# Redesigning a nanobody against a DUF3567 protein

The target was a DUF3567 domain-containing protein from unclassified Betaproteobacteria, and the binder was a 115-residue nanobody directed at a mostly helical patch on it.

Target sequence: MNVVFNSPYYQVLEYPEFNAFELVNHTRSTGALIQGEMASVLRANLQNLFAVDPTGEDVDEMIGGYEALMNLPVRYH

Starting nanobody: QVQLVESGGGLVQAGGSLRLSCAASGFTFNNYLLYWYRQAPGKEREWVAAINVESGATEYADSVKGRFTISRDNAKNTVYLQMNSLKPEDTAVYYCYVYKRRKYWGQGTQVTVSA

Here is the predicted structure of the unmutated complex.
């Protein structure tokens, strides 16, 4: 498990062994497990985004597009 | 200017099918998620399906898995929701939705499923 990004709004955790991401909405204390093809797409997009030295707001913007999927209760660490 | 226009709603008997369309205009960027939401009377809006418009990757809410299919026609800049095996509890106004810098909603299209 790798913490890829954390802001006041979102956290992004990567689980490389399972080709998965956990996306957390801090405001609502909810999250989503993103797997399969959608996880592969997200990984490529994050790699491209981080290659150009993004602001925290740029990353929040990308993850915010997934916010609707973040509908399950989660525990923070 | 981003605009989303839904169409294809109507009245259908339980067990029937409808196909909704969401015509999108006013944006040219790639790699975004487009969602179908629905809102039944007296309830909060809930998402039912999502598609990454560039890759075609999809997700579905558990309540519609196996019955609904989201798809895209890139040449027409249109996203579809094929709804099969419809149930009375699918009755709602269906909206398409995109987030890019801000939230964009269509006007909605009514789907009514009679018993």
């Amino acid at each position: 498990m790798n913490v890829v990004f954390n802001s006041p709004y979102y956290q992004v955790l990567e689980y490389p062994e399972f080709n998965a991401f956990e996306l957390v909405n801090h405001t609502r204390s909810t999250g989503a497990l993103i797997q399969g093809e959608m996880a592969s797409v997200l990984r490529a997009n994050l790699q491209n985004l981080f290659a150009v030295d993004p602001t925290g707001e740029d990353v929040d913007e990308m993850i915010g597009g997934y916010e609707a999927l973040m509908n399950l209760p989660v525990r923070y660490h | 200017q981003v605009q989303l226009v839904e169409s294809g709603g109507g009245l259908v008997q339980a067990g029937g099918s409808l196909r909704l369309s969401c015509a999108a205009s006013g944006f040219t960027f790639n790699n975004y998620l487009l969602y179908w939401y629905r809102q039944a009377p007296g309830k909060e809006r809930e998402w039912v399906a999502a598609i990454n418009v560039e890759s075609g990757a999809t997700e579905y809410a558990d309540s519609v898995k196996g019955r609904f299919t989201i798809s895209r026609d890139n040449a027409k800049n249109t996203v579809y929701l094929q709804m099969n095996s419809l149930k009375p509890e699918d009755t709602a106004v269906y909206y398409c939705y995109v987030y890019k810098r801000r939230k964009y909603w269509g006007q909605g299209t009514q789907v009514t499923v009679s018993a």

The site ran along target Glu37 to Asn45 and Glu61 to Leu69, with a nonpolar surface formed by Met38, Val41, Tyr66, Ala68 and Leu69. Numbering is sequential along each chain and follows no antibody scheme. All structures were computed, so every binding effect is a prediction rather than a measurement. Each trial started from the best design so far, called the parent sequence.

## Trial 1: N52L and R101N

Relative to the parent sequence, N52L with R101N greatly weakened the predicted association. Asn52 in CDR2 had grazed target Val41 and Tyr66, while Arg101 in CDR3 had made a backbone hydrogen bond to target Glu61. The variant could not be placed reliably, and neither change could be blamed alone.

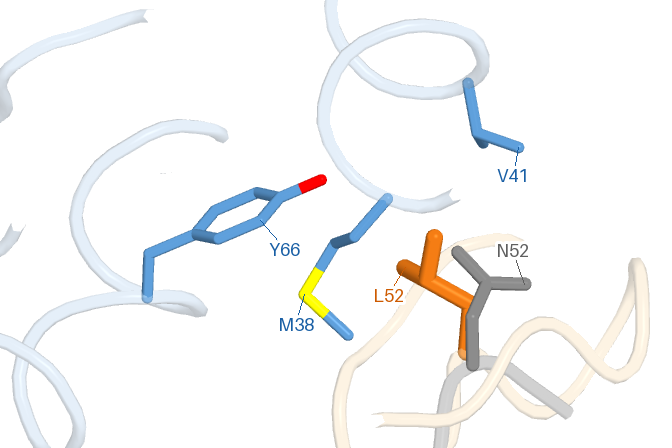
N52L near target Met38, Val41 and Tyr66, with the old side chain gray, the new one orange and target residues blue. Here and below, any dashes link polar atoms that lie close in one sampled model; a bond that most other predictions lack is treated as absent in the text.

## Trial 2: S55V and K100G

Much weaker binding was computed for S55V with K100G. Ser55 in CDR2 had rested against target Val41, and Lys100 in CDR3 had brushed target Glu61. No dependable binding mode emerged. Branched valine may have crowded its loop, or glycine may have loosened CDR3.

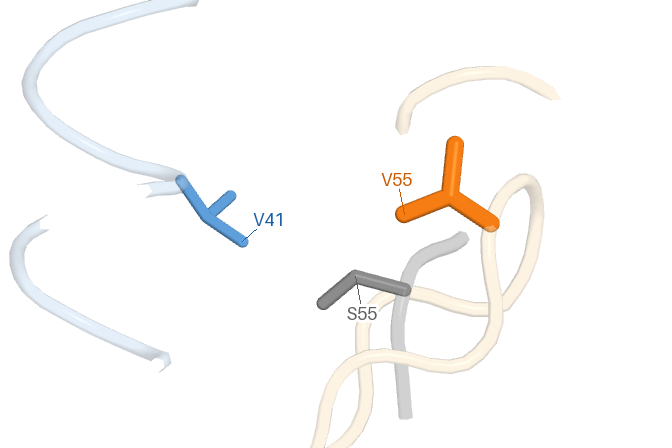
S55V beside target Val41.

## Trial 3: S55P

According to the structural model, S55P sharply decreased binding. The serine's contact with target Val41 gave way to an uncertain complex. Proline restricts the backbone and, like valine, lacks a hydroxyl, so this loop may have needed a small polar residue.

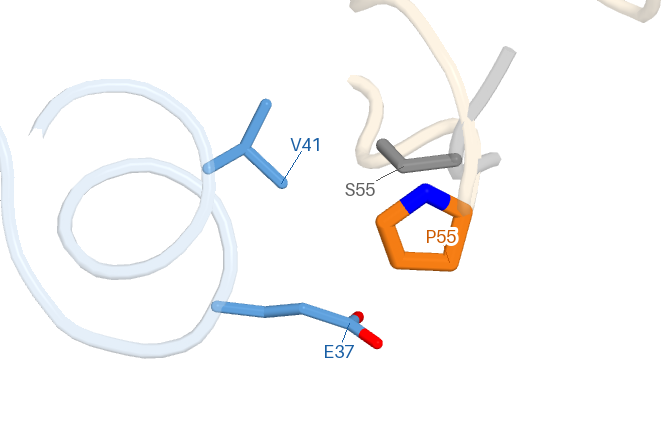
S55P near target Glu37 and Val41.

## Trial 4: A57G

Computed against the parent sequence, A57G was strongly negative for binding. Ala57 in CDR2 had sat against target Glu37 and Met38, and the variant found no convincing position. Losing a methyl group probably cost both close packing and loop rigidity.

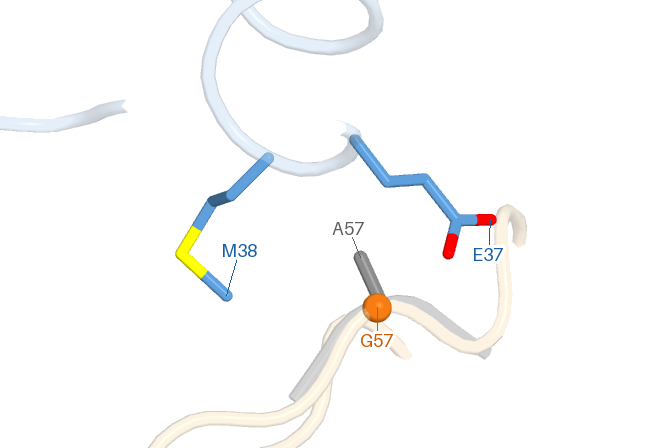
A57G, laid onto the parent's pose, near target Glu37 and Met38.

## Trial 5: N52H

Applied to this binder, N52H was predicted to be beneficial, and it was carried forward. Where asparagine had only skimmed target Val41 and Tyr66, histidine packed against Val41, plausibly because its ring offered a broader surface. Binder Glu59 also gained contact with target Leu69, while binder Asn31 lost its packing against target Asn45.

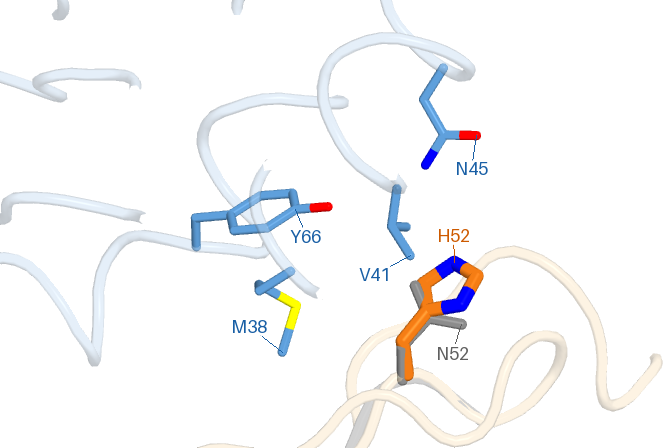
N52H among target Met38, Val41, Asn45 and Tyr66.

## Trial 6: L33M

Relative to the parent sequence, L33M strengthened the modeled association and was kept. In CDR1, methionine preserved leucine's contacts with target Met38 and Tyr66 and added Gly65. Its longer, flexible chain likely fitted the helix surface better. Binder His52 gained a hydrogen bond to target Asn45, and binder Ser55 settled against target Val41.

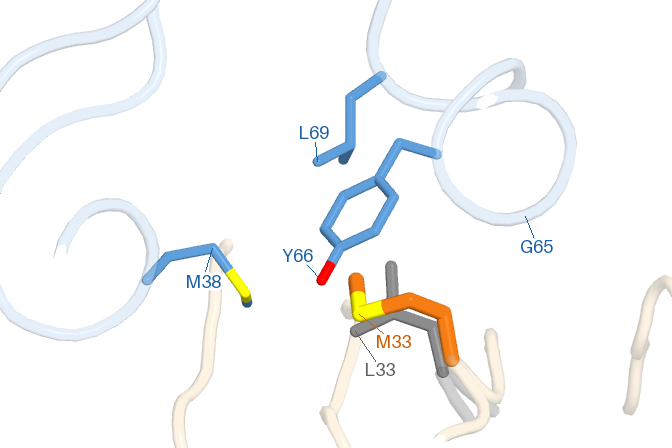
L33M with target Met38, Gly65, Tyr66 and Leu69.

## Trial 7: Y35R and Y99H

For Y35R with Y99H, the computation gave far weaker binding. Tyr35 in CDR1 had hydrogen-bonded to the backbone of target Gly65 and covered Ala68 and Leu69. Tyr99 in CDR3 had hydrogen-bonded to target Glu61 and lain across Glu61, Gly64 and Gly65. The new contacts were unresolved, though arginine's charge may have suited the nonpolar patch poorly.

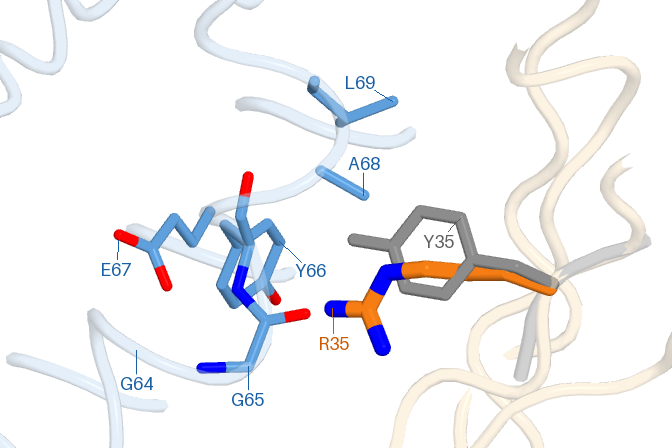
Y35R, laid onto the parent's pose, along target Gly64 to Leu69.

## Trial 8: M33W and Y99N

In the model, M33W with Y99N decreased binding severely. Binder Met33 had fitted against target Met38, Gly65 and Tyr66, where tryptophan may have been too bulky. Asparagine also removed the ring that had covered target Gly64 and Gly65. No trustworthy complex resulted, and the two effects could not be separated.

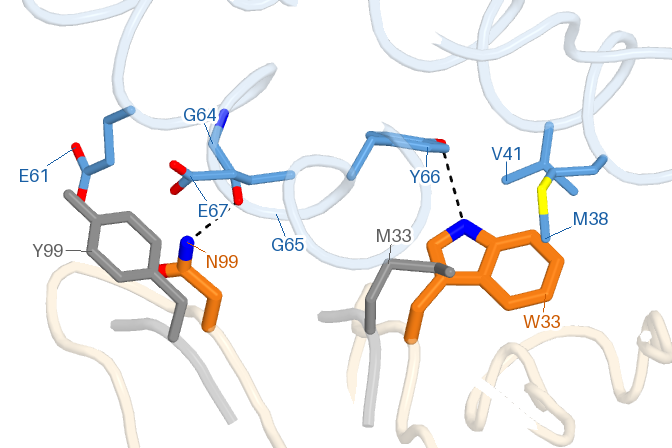
Y99N and M33W near target Met38, Glu61, Gly64, Gly65 and Tyr66.

## Trial 9: Y35N and Y99K

Against the parent sequence, Y35N with Y99K was computed as positive for binding, and both were retained. Binder Asn35 gave up the tyrosine's hydrogen bond and scarcely reached target Ala68. Binder Lys99, however, hydrogen-bonded to target Tyr10, lay against Gly64 and Glu67, and formed a salt bridge with Glu67.

Target Glu61, formerly held by the tyrosine at binder position 99, gained packing and a salt bridge from binder Arg101, while binder Trp47 reached target Ala68. The His52 hydrogen bond and Ser55 contact gained in trial 6 disappeared. Better charge pairing may have outweighed these losses, although neither change was tested alone.

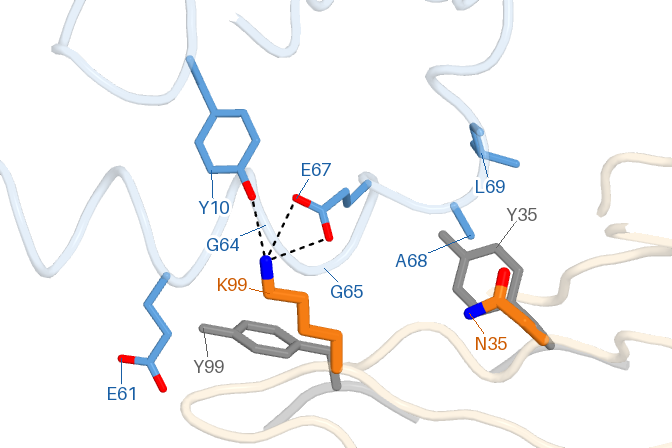
Y99K and Y35N with target Tyr10, Glu61, Gly64, Glu67 and Ala68.

## Trial 10: E59V

E59V was predicted to be detrimental to binding. Valine in CDR2 touched target Leu69, as glutamate had. Binder Ser55 regained target Val41, but binder Trp47 lost target Ala68. A more hydrophobic residue was apparently not enough, perhaps because its short, branched shape disturbed neighboring packing.

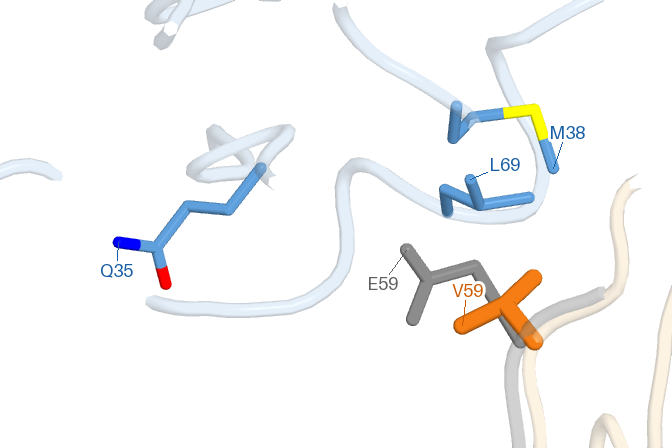
E59V near target Gln35, Met38 and Leu69.

## Trial 11: G56M

Compared with the parent sequence, G56M greatly weakened the predicted association. Gly56 in CDR2 had made only glancing contact with target Glu37, and the variant had no reliable placement. That faint contact did not explain so large a loss.

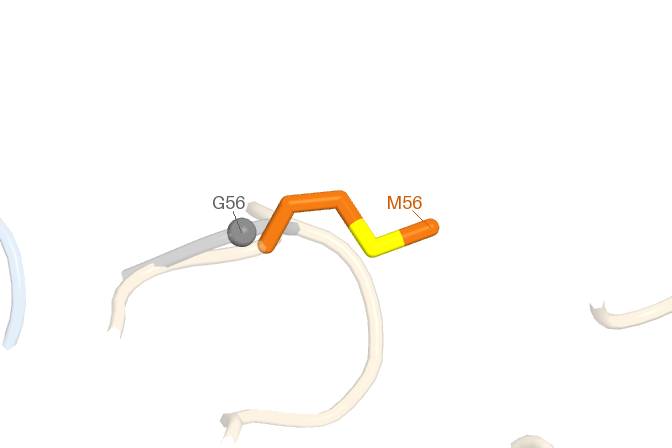
G56M, with no target residue close enough to draw.

## Trial 12: A50W and E59W

Much weaker binding was computed for A50W with E59W. Both CDR2 positions had faced target Leu69, Ala50 marginally and Glu59 more closely. The variant's position was uncertain, possibly because two large rings overfilled that space.

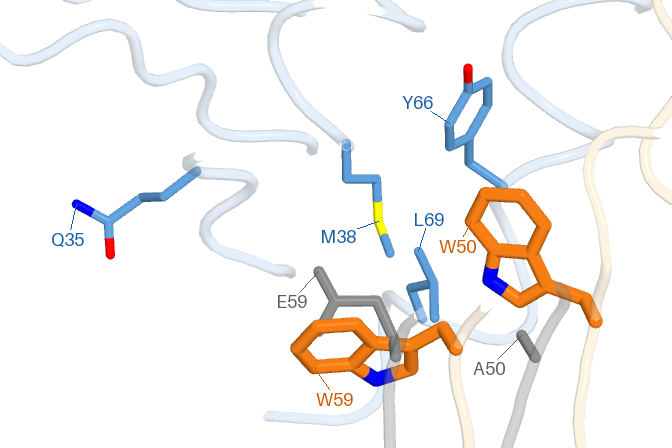
E59W and A50W near target Gln35, Met38, Tyr66 and Leu69.

## Trial 13: F29D and R101F

According to the model, F29D with R101F increased binding, and both joined the parent sequence. Binder Phe101 still packed against target Glu61, with a backbone hydrogen bond replacing arginine's salt bridge, so that charge pair seemed dispensable. Position 29 in CDR1 had no persistent target contact before or after, but an indirect contribution remained possible.

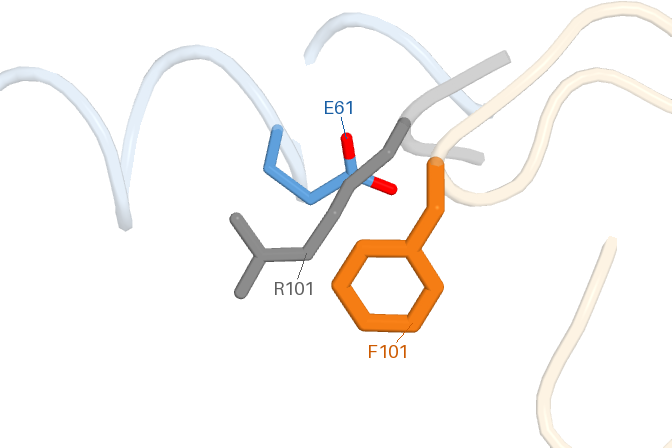
R101F beside target Glu61.

## Trial 14: G56R

Computed against the parent sequence, G56R was essentially flat for binding and was not kept. Glycine had no lasting target contact in this parent, and arginine only brushed target Glu37, without a salt bridge. Its tolerance here suggested that size alone did not explain the earlier methionine result.

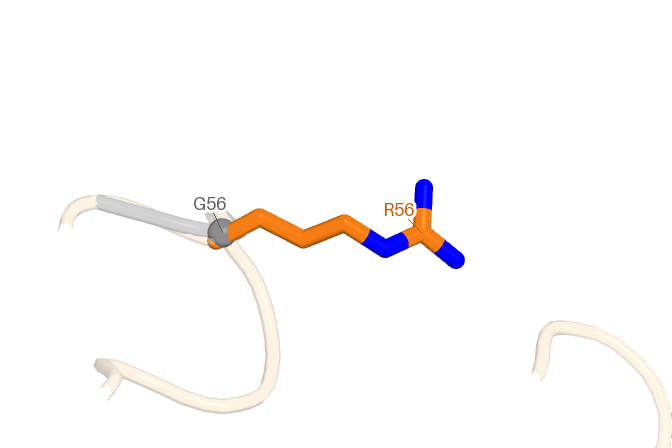
G56R, with no target residue near enough to show.

## Trial 15: E59R

In this binder, E59R was predicted to be highly detrimental. Arginine kept glutamate's contacts with target Met38 and Leu69 and added a hydrogen bond to the backbone of target Leu33. Meanwhile, the binder's Met33 lost contact with target Leu69. The disturbed packing or reversed charge may have cost more than the new bond supplied.

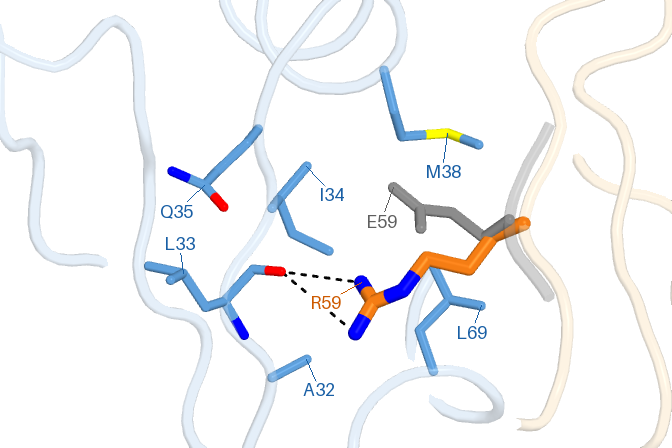
E59R with target Leu33, Gln35, Met38 and Leu69.

## Trial 16: G56S and Y97R

Relative to the parent sequence, G56S with Y97R greatly weakened the modeled association. Neither binder Gly56 nor Tyr97 in CDR3 had consistently touched the target, and the variant could not be positioned with confidence. The contacts offered no explanation.

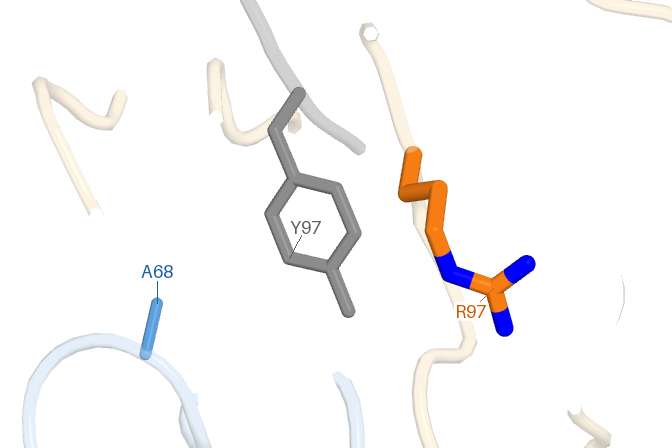
Y97R near target Ala68.

## The final design and what the target wants

The best design came from trial 13 and carried F29D, L33M, Y35N, N52H, Y99K and R101F. Its predicted binding was far better than the starting nanobody's, with a confidently modeled interface.

Final nanobody: QVQLVESGGGLVQAGGSLRLSCAASGFTDNNYMLNWYRQAPGKEREWVAAIHVESGATEYADSVKGRFTISRDNAKNTVYLQMNSLKPEDTAVYYCYVKKFRKYWGQGTQVTVSA

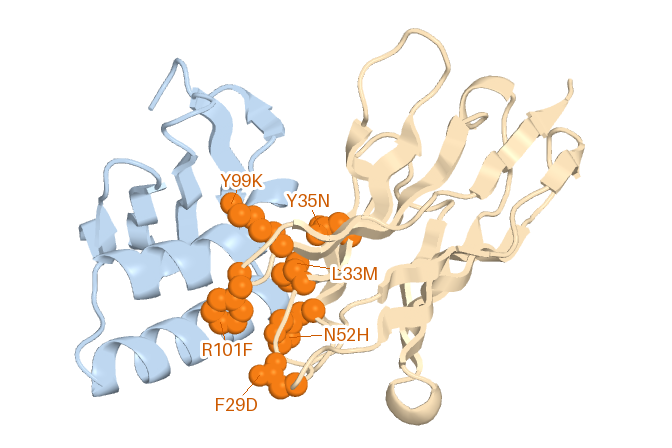
The final complex, with the target pale blue, the binder pale orange and side chains that differ from the start as orange spheres.

The predictions favored closely fitted packing over the target's nonpolar patch. Flexible binder Met33 covered target Met38, Gly65, Tyr66 and Leu69, and the binder's His52 ring met target Val41. Framework aromatics Tyr37 and Trp47, never varied, lay against target Ala68. In CDR2, the models preferred small Ser55 and Ala57, with glutamate at 59 beside target Met38 and Leu69.

Around that patch, they favored polar partners. Binder Lys99, introduced together with the compact Asn35, engaged target Glu67 and Tyr10. Binder Phe101, introduced with Asp29, held target Glu61 through packing and a backbone hydrogen bond, and the unchanged binder Asn31 hydrogen-bonded to target Asn45.

The predictions argued against proline at binder position 55, methionine at 56, glycine at 57, and valine or arginine at 59. Tryptophan at 33, 50 or 59 and arginine at 35 or 97 also looked unfavorable, though these were seen only in paired changes.